The target is Myelin P2 protein from Armadillidium nasatum, possibly a single domain of it.

Target sequence: MSKILGSYVLETSHNFDEFMKALGVGLVTRKLANATSPTIIFTEKDGVYNMKTVSTVKSYDISFKIGVEFDELASDGRKCKTTFTKDGDNKLIQVQKAENGKDAKYVREFTDTHLNLSCECDGVECKRTYKRKD

Starting binder sequence: QNEEEERREIAREIYELAEEALGLSDGDDPEAKRFARKLRRFLKNTSIDELRRLKRKLKNDGGFMAYFMNAVLQATDDDEDDEDDEDDDRRRRR

The predicted pose of the binder on its target:
């Protein structure tokens, strides 16, 4: 799917601190995350997607197949059983079922110009937009 | 001796800069407490020349504070077991 692949740079962010608080993220980590503007890079090879997040303080990535549950060590340290699914041709849905923490859901909508991210945990919703760089 | 007093003053200034940037308070957040302990240890063990360079970078490079604080947060506690001569808060809180 061509709309997913590419690089995206953070443009706007709303309610991210409260979302991270709901996840149980510590104060220092939240302050650092709020001060960074990550780039997200999606690639795919032979049906395996890679989502890489790069910032001035760290980078990390995960690889996955659509519809296949895997063990994710989330960037916040939660160990999750995670599944990515597609909804239509332009949405990628990530459901994290945490083994020791809060569950989370991420909905990513891809357009020709943007990635629109919705994050939800425990009734707290965050919205972030990223501008397509390539 | 005067150099050591100057070193401690620069260290205190750097600590205050980090405390202000994070909005740290005397709260119960365990990560903030762990960060503060690591920062104090780093500053105690850092030469005056390195502290001067660090202070200048923190003032002149807008992205360096985040890099520095993340490095402090991620530092290991392997040498925490050493009972260095000026770790008063542990000895006083027994």

All structures and binding effects described here are predicted by computation, and none is an experimental measurement.

The first variant makes one substitution in the binder, Ala18Leu, at a position in helix 1 that has no lasting contact with the target. The predicted outcome for binding is a large improvement, and the variant becomes the working design. Leu18 forms no lasting contact either, but binder Ala32 now rests against target Leu27. The larger hydrophobic side chain may fill space within the binder and settle the helices that face the target.

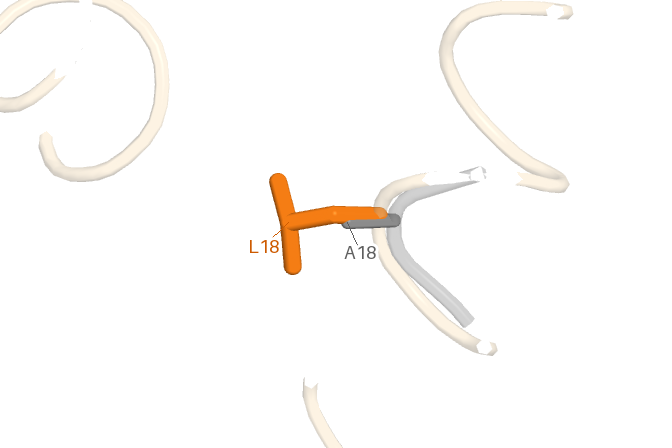
Ala18Leu is shown with the old side chain in gray and the new one in orange; target residues, blue in these close-ups, are too distant to appear here. In every panel, a dashed line is a polar contact in that particular model; the description keeps to bonds found in a majority of the models.

Next comes Glu31Asn, in binder helix 2. Glu31 lies against target Gly26 and Val28, and it hydrogen bonds to the backbone of Leu27, Val28 and Thr29 as well as to the Thr29 side chain. On this prediction, the substitution would make binding much weaker, so it is dropped. The variant cannot be placed reliably on the target. Those three target residues begin a helix, where exposed backbone NH groups suit a negative charge, and the shorter, neutral asparagine probably cannot cap them as glutamate does.

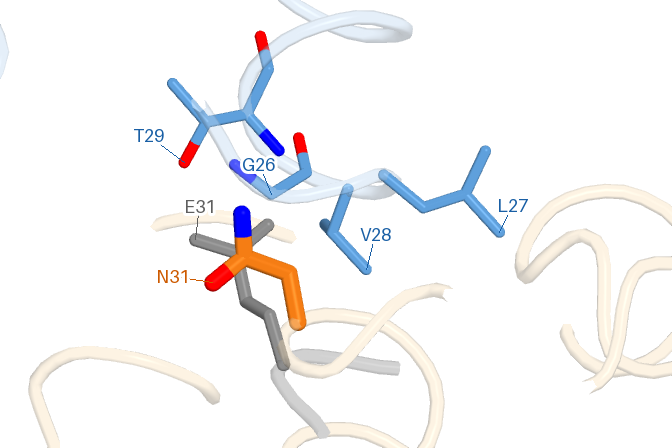
Glu31Asn is overlaid on the working design's pose, beside target Gly26, Leu27, Val28 and Thr29.

Leu22Ala and Asp29Glu are tried together. Binder Leu22, in helix 1, touches target Val28 and Lys31, while Asp29, in the following loop, touches target Leu27 and hydrogen bonds to its backbone. Against the target, the pair makes for an essentially unchanged binder in the prediction and is not kept. Ala22 retains Val28 but loses Lys31, and binder Ala32 loses Leu27. Glu29 preserves the aspartate's contacts and also meets target Gly26. Both substitutions may be tolerated, or their effects may cancel.

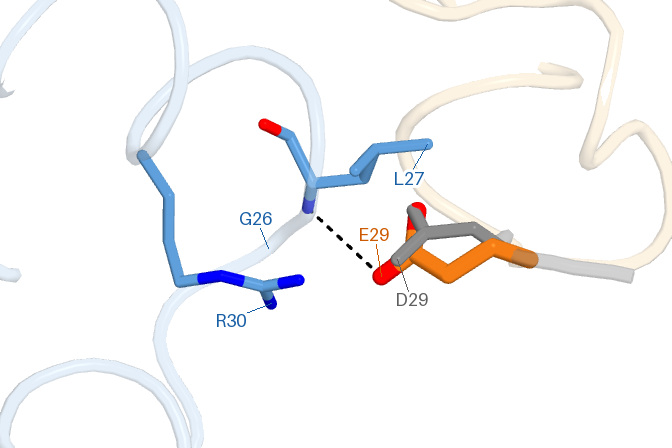
Asp29Glu is shown with target Gly26, Leu27 and Arg30.

Two neighbors in binder helix 2 change in the next variant, through Glu31Ile and Ala32Val. Glu31 hydrogen bonds to the start of the target helix, and Ala32 touches target Leu27. The predicted outcome is a steep decline in binding, and both are discarded. No dependable bound arrangement emerges. Isoleucine's side chain cannot form hydrogen bonds, a likely cause, although the effect of Val32 cannot be separated out.

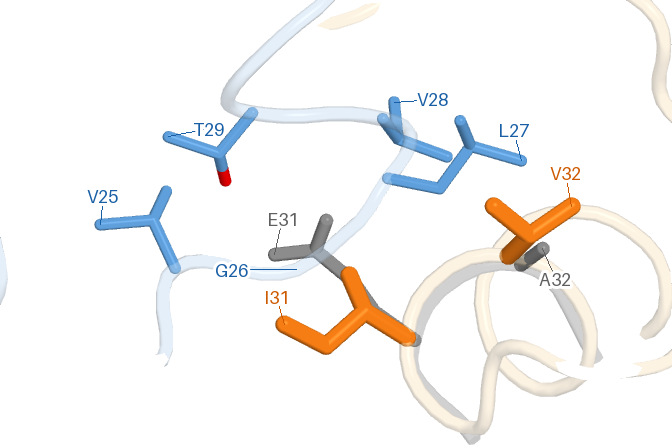
Glu31Ile and Ala32Val are overlaid on the working design's pose, near target Val25 through Thr29.

Lys33Gln removes a positive charge from binder helix 2, at a residue with no persistent target contact. On this prediction, binding would be about the same, and Lys33 stays. The glutamine does not engage the target either, which probably explains why exchanging one long polar side chain for another matters so little here.

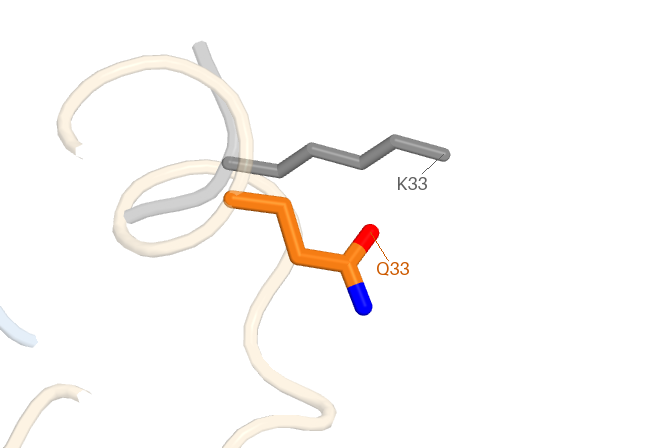
Lys33Gln is shown with no target residue near enough to draw.

Gly63Asp adds an acidic side chain to binder helix 4, where the glycine has no regular contact with the target. The substitution makes for a better predicted binder and joins Leu18 in the working design. Asp63 only grazes target Thr56, which hardly explains the gain. Replacing a flexible glycine may also steady the helix.

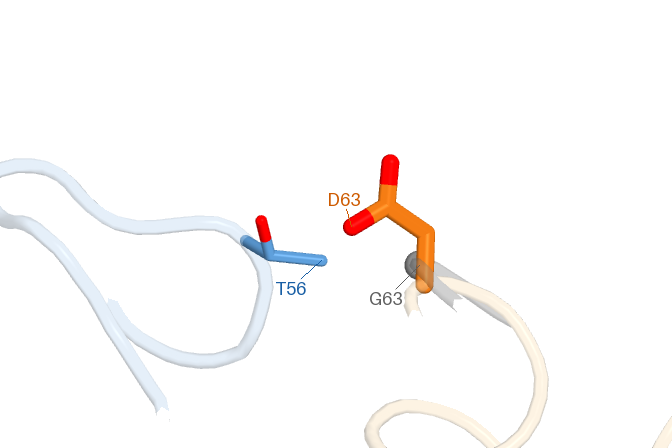
Gly63Asp is shown with target Thr56.

The binder next receives Leu58Val, in helix 3, where the leucine makes no sustained target contact. The computed outcome for binding is no appreciable change, and the substitution is left out. Val58 also stays off the interface, and the binder seems to accommodate the smaller hydrophobic side chain.

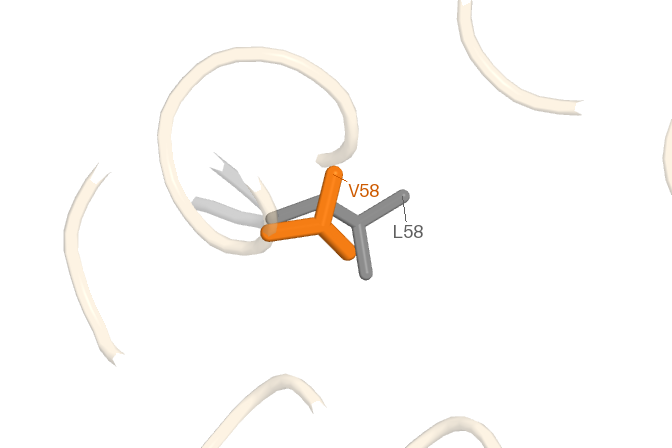
Leu58Val is shown with no target residue in drawing range.

Glu31Asn returns, now in a binder carrying Asp63. Glu31 still hydrogen bonds to target Leu27, Val28 and Thr29 in the working design. On this prediction, the substitution would again make binding far weaker, and Glu31 is retained. The variant has no trustworthy placement, suggesting that the gain in helix 4 cannot make up for losing the glutamate.

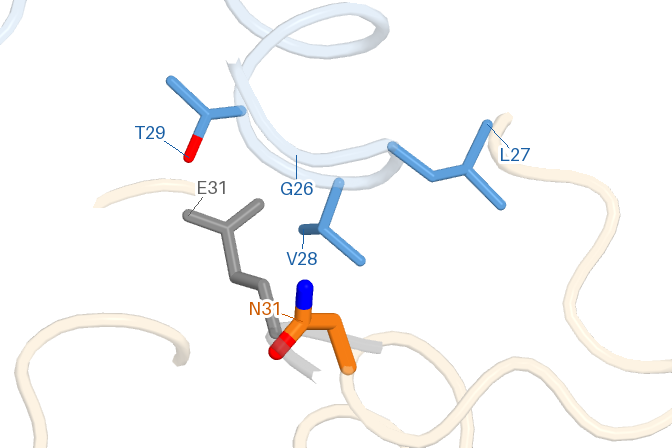
Glu31Asn is shown with target Gly26 through Thr29.

Glu31Leu is paired with Met69Phe. Binder Glu31 meets the first turn of the target helix, while Met69, in binder helix 4, touches target Leu32 farther along it. Together they make for a much worse predicted binder, and neither is adopted. The modelled complex is too uncertain to reveal new contacts. Leucine offers bulk but no hydrogen bond acceptor, which could account for the loss without any contribution from Phe69.

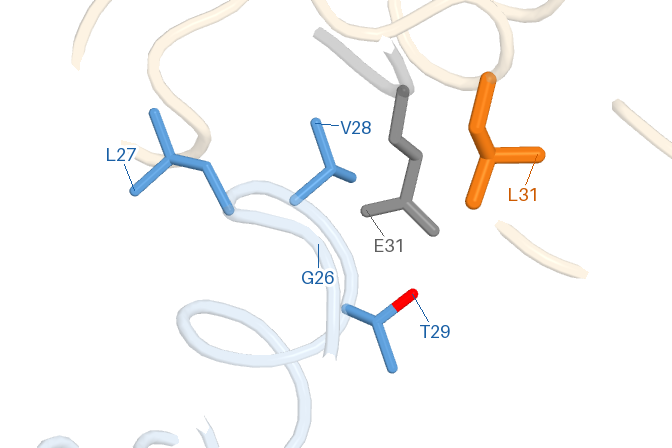
Glu31Leu is shown beside target Gly26, Leu27, Val28 and Thr29.

Another variant introduces Gly23Met in the loop after binder helix 1, where the glycine just brushes target Leu27. The expected outcome for binding is a decline, so Gly23 remains. Met23 makes only a glancing contact, now with target Lys31. The contacts say little about the cause, but the loop may need a backbone shape that glycine adopts more easily.

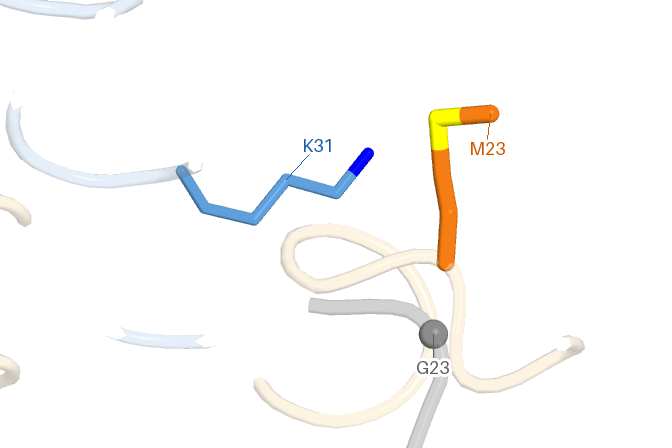
Gly23Met is shown with target Lys31.

Glu31Arg and Leu73Phe alter two binder residues that touch target Val28: the hydrogen bonding glutamate of helix 2 and a leucine in helix 4. On this prediction, they would weaken binding greatly, and the working design is unaltered. No convincing docked structure is found. Arginine brings positive charge to a helix end that generally favors negative charge, a plausible reason, while the effect of Phe73 alone is unknown.

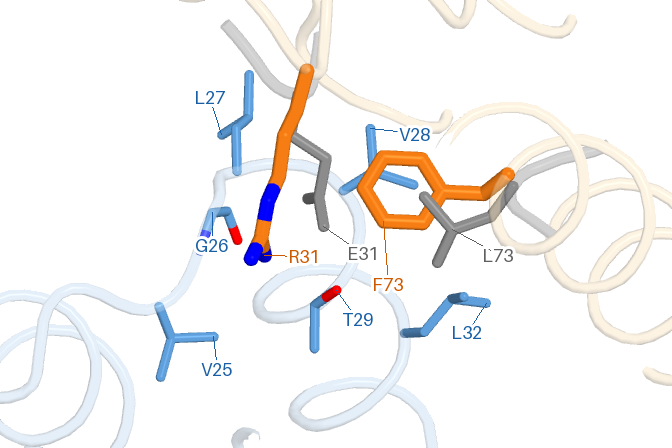
Glu31Arg and Leu73Phe are superimposed on the working design's pose, with target Val25 through Thr29 and Leu32.

Leu22Trp enlarges the binder residue touching target Val28 and Lys31, while Glu31Ala trims the one bonded to the backbone of target Leu27 through Thr29. The combination makes for a far worse binder in the prediction and is set aside. Its position on the target is unresolved. Tryptophan might crowd the interface, but alanine's inability to replace the glutamate's hydrogen bonds would fit the other results at position 31.

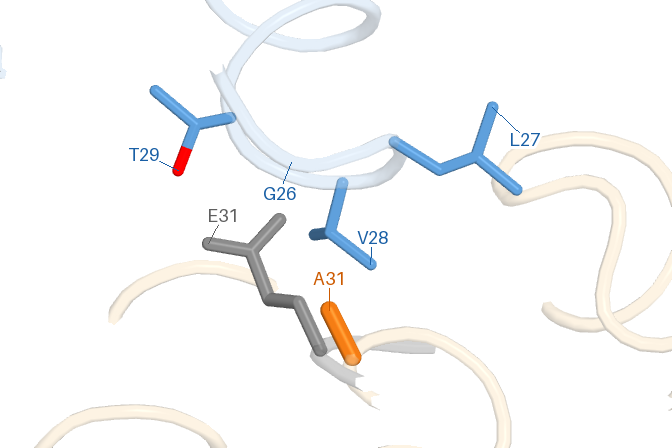
Glu31Ala is superimposed on the working design's pose, next to target Gly26 through Thr29.

A double substitution is made in binder helix 4: Met69Val and Asn70Tyr. Both original residues touch target Leu32, and Asn70 also touches Val57. The predicted outcome for binding is an improvement, and both enter the working design alongside Leu18 and Asp63. Val69 keeps the Leu32 contact, and Tyr70 spans target Leu32, Val57 and now Lys58, although binder Leu22 loses its contact with Val28. The aromatic ring plausibly covers more of this largely hydrophobic patch, with valine perhaps leaving it room, but neither substitution can be credited alone.

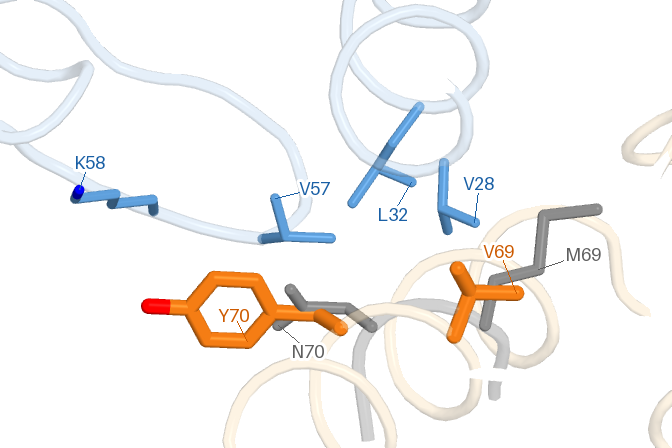
Met69Val and Asn70Tyr are shown with target Val28, Leu32, Val57 and Lys58.

Asp29Trp changes the binder loop residue that now lies against target Gly26 and Leu27 and hydrogen bonds to the Leu27 backbone. On this prediction, it would make binding much weaker, and it is not carried forward. The variant finds no well-defined place on the target. A bulky indole probably cannot reproduce the small carboxylate's hydrogen bond at the tip of the helix.

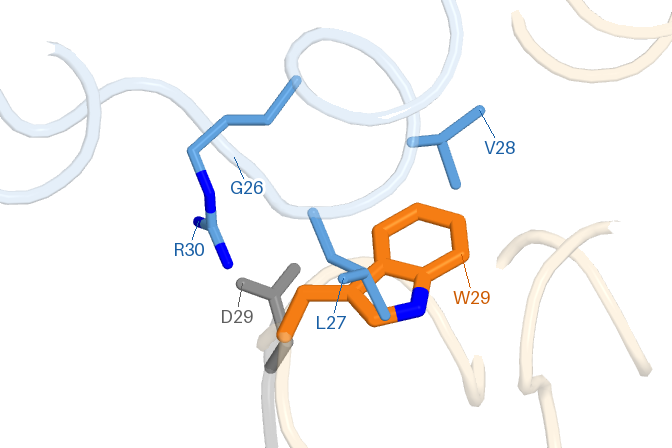
Asp29Trp is overlaid on the working design's pose, with target Gly26, Leu27, Val28 and Arg30.

Asp29Leu replaces the same binder aspartate, beside target Gly26 and Leu27, with a nonpolar side chain closer to its own size. This makes for a far worse predicted binder, so Asp29 stays. Again the bound arrangement is uncertain. Bulk alone now seems an unlikely explanation: since the earlier variant containing Glu29 holds its ground, the important feature is probably a carboxylate that can accept the hydrogen bond.

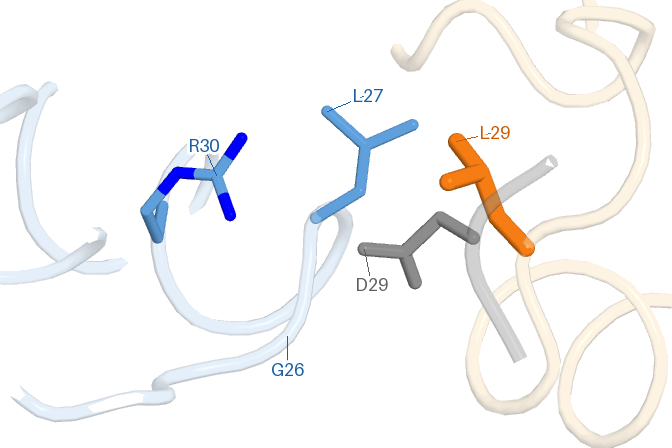
Asp29Leu is shown with target Gly26, Leu27 and Arg30.

Leu73Val shortens the residue in binder helix 4 that leans on target Val28. The modelled outcome for binding is a decline, and Leu73 is kept. Val73 still touches Val28, and binder Glu31 even gains a contact with target Thr29, so no lost partner explains the result. Valine may fit less snugly, or its branching near the backbone may suit this point in the helix less well.

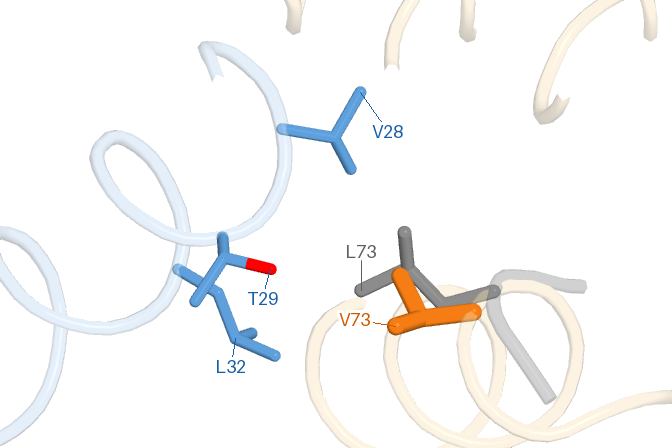
Leu73Val is shown with target Val28, Thr29 and Leu32.

Glu31Arg and Asp63Asn replace two acidic binder residues. Glu31 hydrogen bonds to the start of the target helix, and Asp63 by now sits against target Thr56. On this prediction, the pair would make binding far weaker, and both are dropped. No reliable complex is obtained. Charge reversal at position 31 is the likelier cause, given the other variants there, and little can be concluded about Asn63.

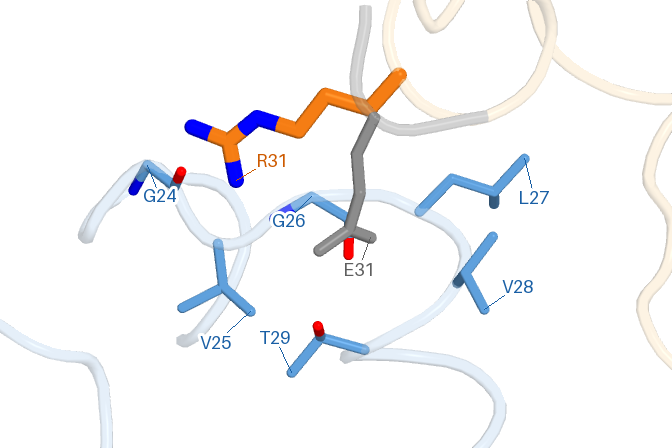
Glu31Arg is overlaid on the working design's pose, near target Gly24 through Thr29.

Tyr67Ala removes an aromatic ring from binder helix 4 that only skims target Val57. Against the target, it makes for a binder predicted to be about as good, and Tyr67 is left in place. Ala67 has no lasting target contact, which suggests that the tyrosine's light touch contributes little.

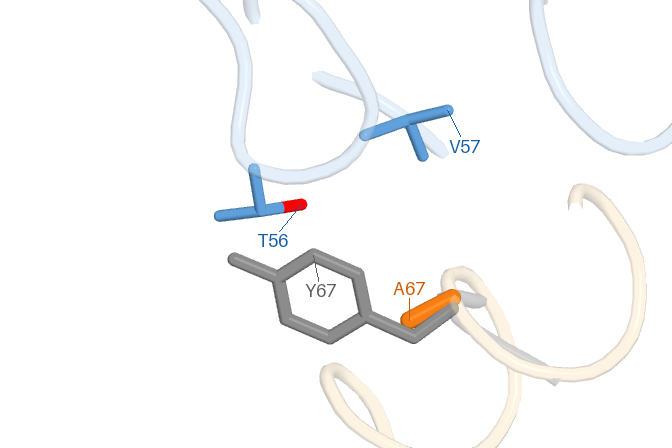
Tyr67Ala is shown with target Thr56 and Val57.

The best design overall carries Ala18Leu, Gly63Asp, Met69Val and Asn70Tyr. It is predicted to bind far better than the starting binder, and its interface is modelled with confidence.

Final binder sequence: QNEEEERREIAREIYELLEEALGLSDGDDPEAKRFARKLRRFLKNTSIDELRRLKRKLKNDGDFMAYFVYAVLQATDDDEDDEDDEDDDRRRRR

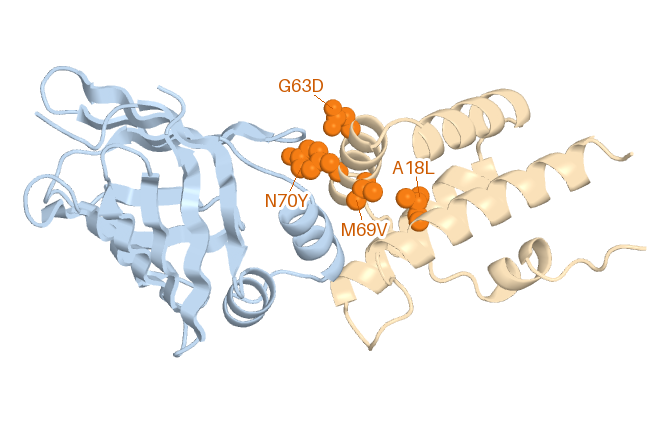
The final complex is shown with the target in pale blue, the binder in pale orange and the side chains that differ from the start as orange spheres.

The predictions favor, above all, acidic binder side chains at the start of the target helix, around Leu27, Val28 and Thr29. Binder Glu31 hydrogen bonds to the backbone of all three, and every variant lacking it fares far worse, though only asparagine is tested alone. Binder position 29 appears to need a carboxylate too, with aspartate retained and glutamate a possible alternative.

Around this polar anchor, the predictions favor hydrophobic contact. Binder Ala32 meets target Leu27, binder Phe35 and Leu73 meet target Val28, and binder Leu22 lies against target Lys31. The binder's Val69 and Tyr70, favored as a pair, cover target Leu32, Val57 and Lys58. Leucine at binder position 18 and aspartate at 63, beside target Thr56, also help, perhaps by supporting the fold. The changes to avoid, on these predictions, are replacing Glu31, putting a hydrophobic residue at 29, shortening Leu73 to valine and exchanging the loop's Gly23 for methionine.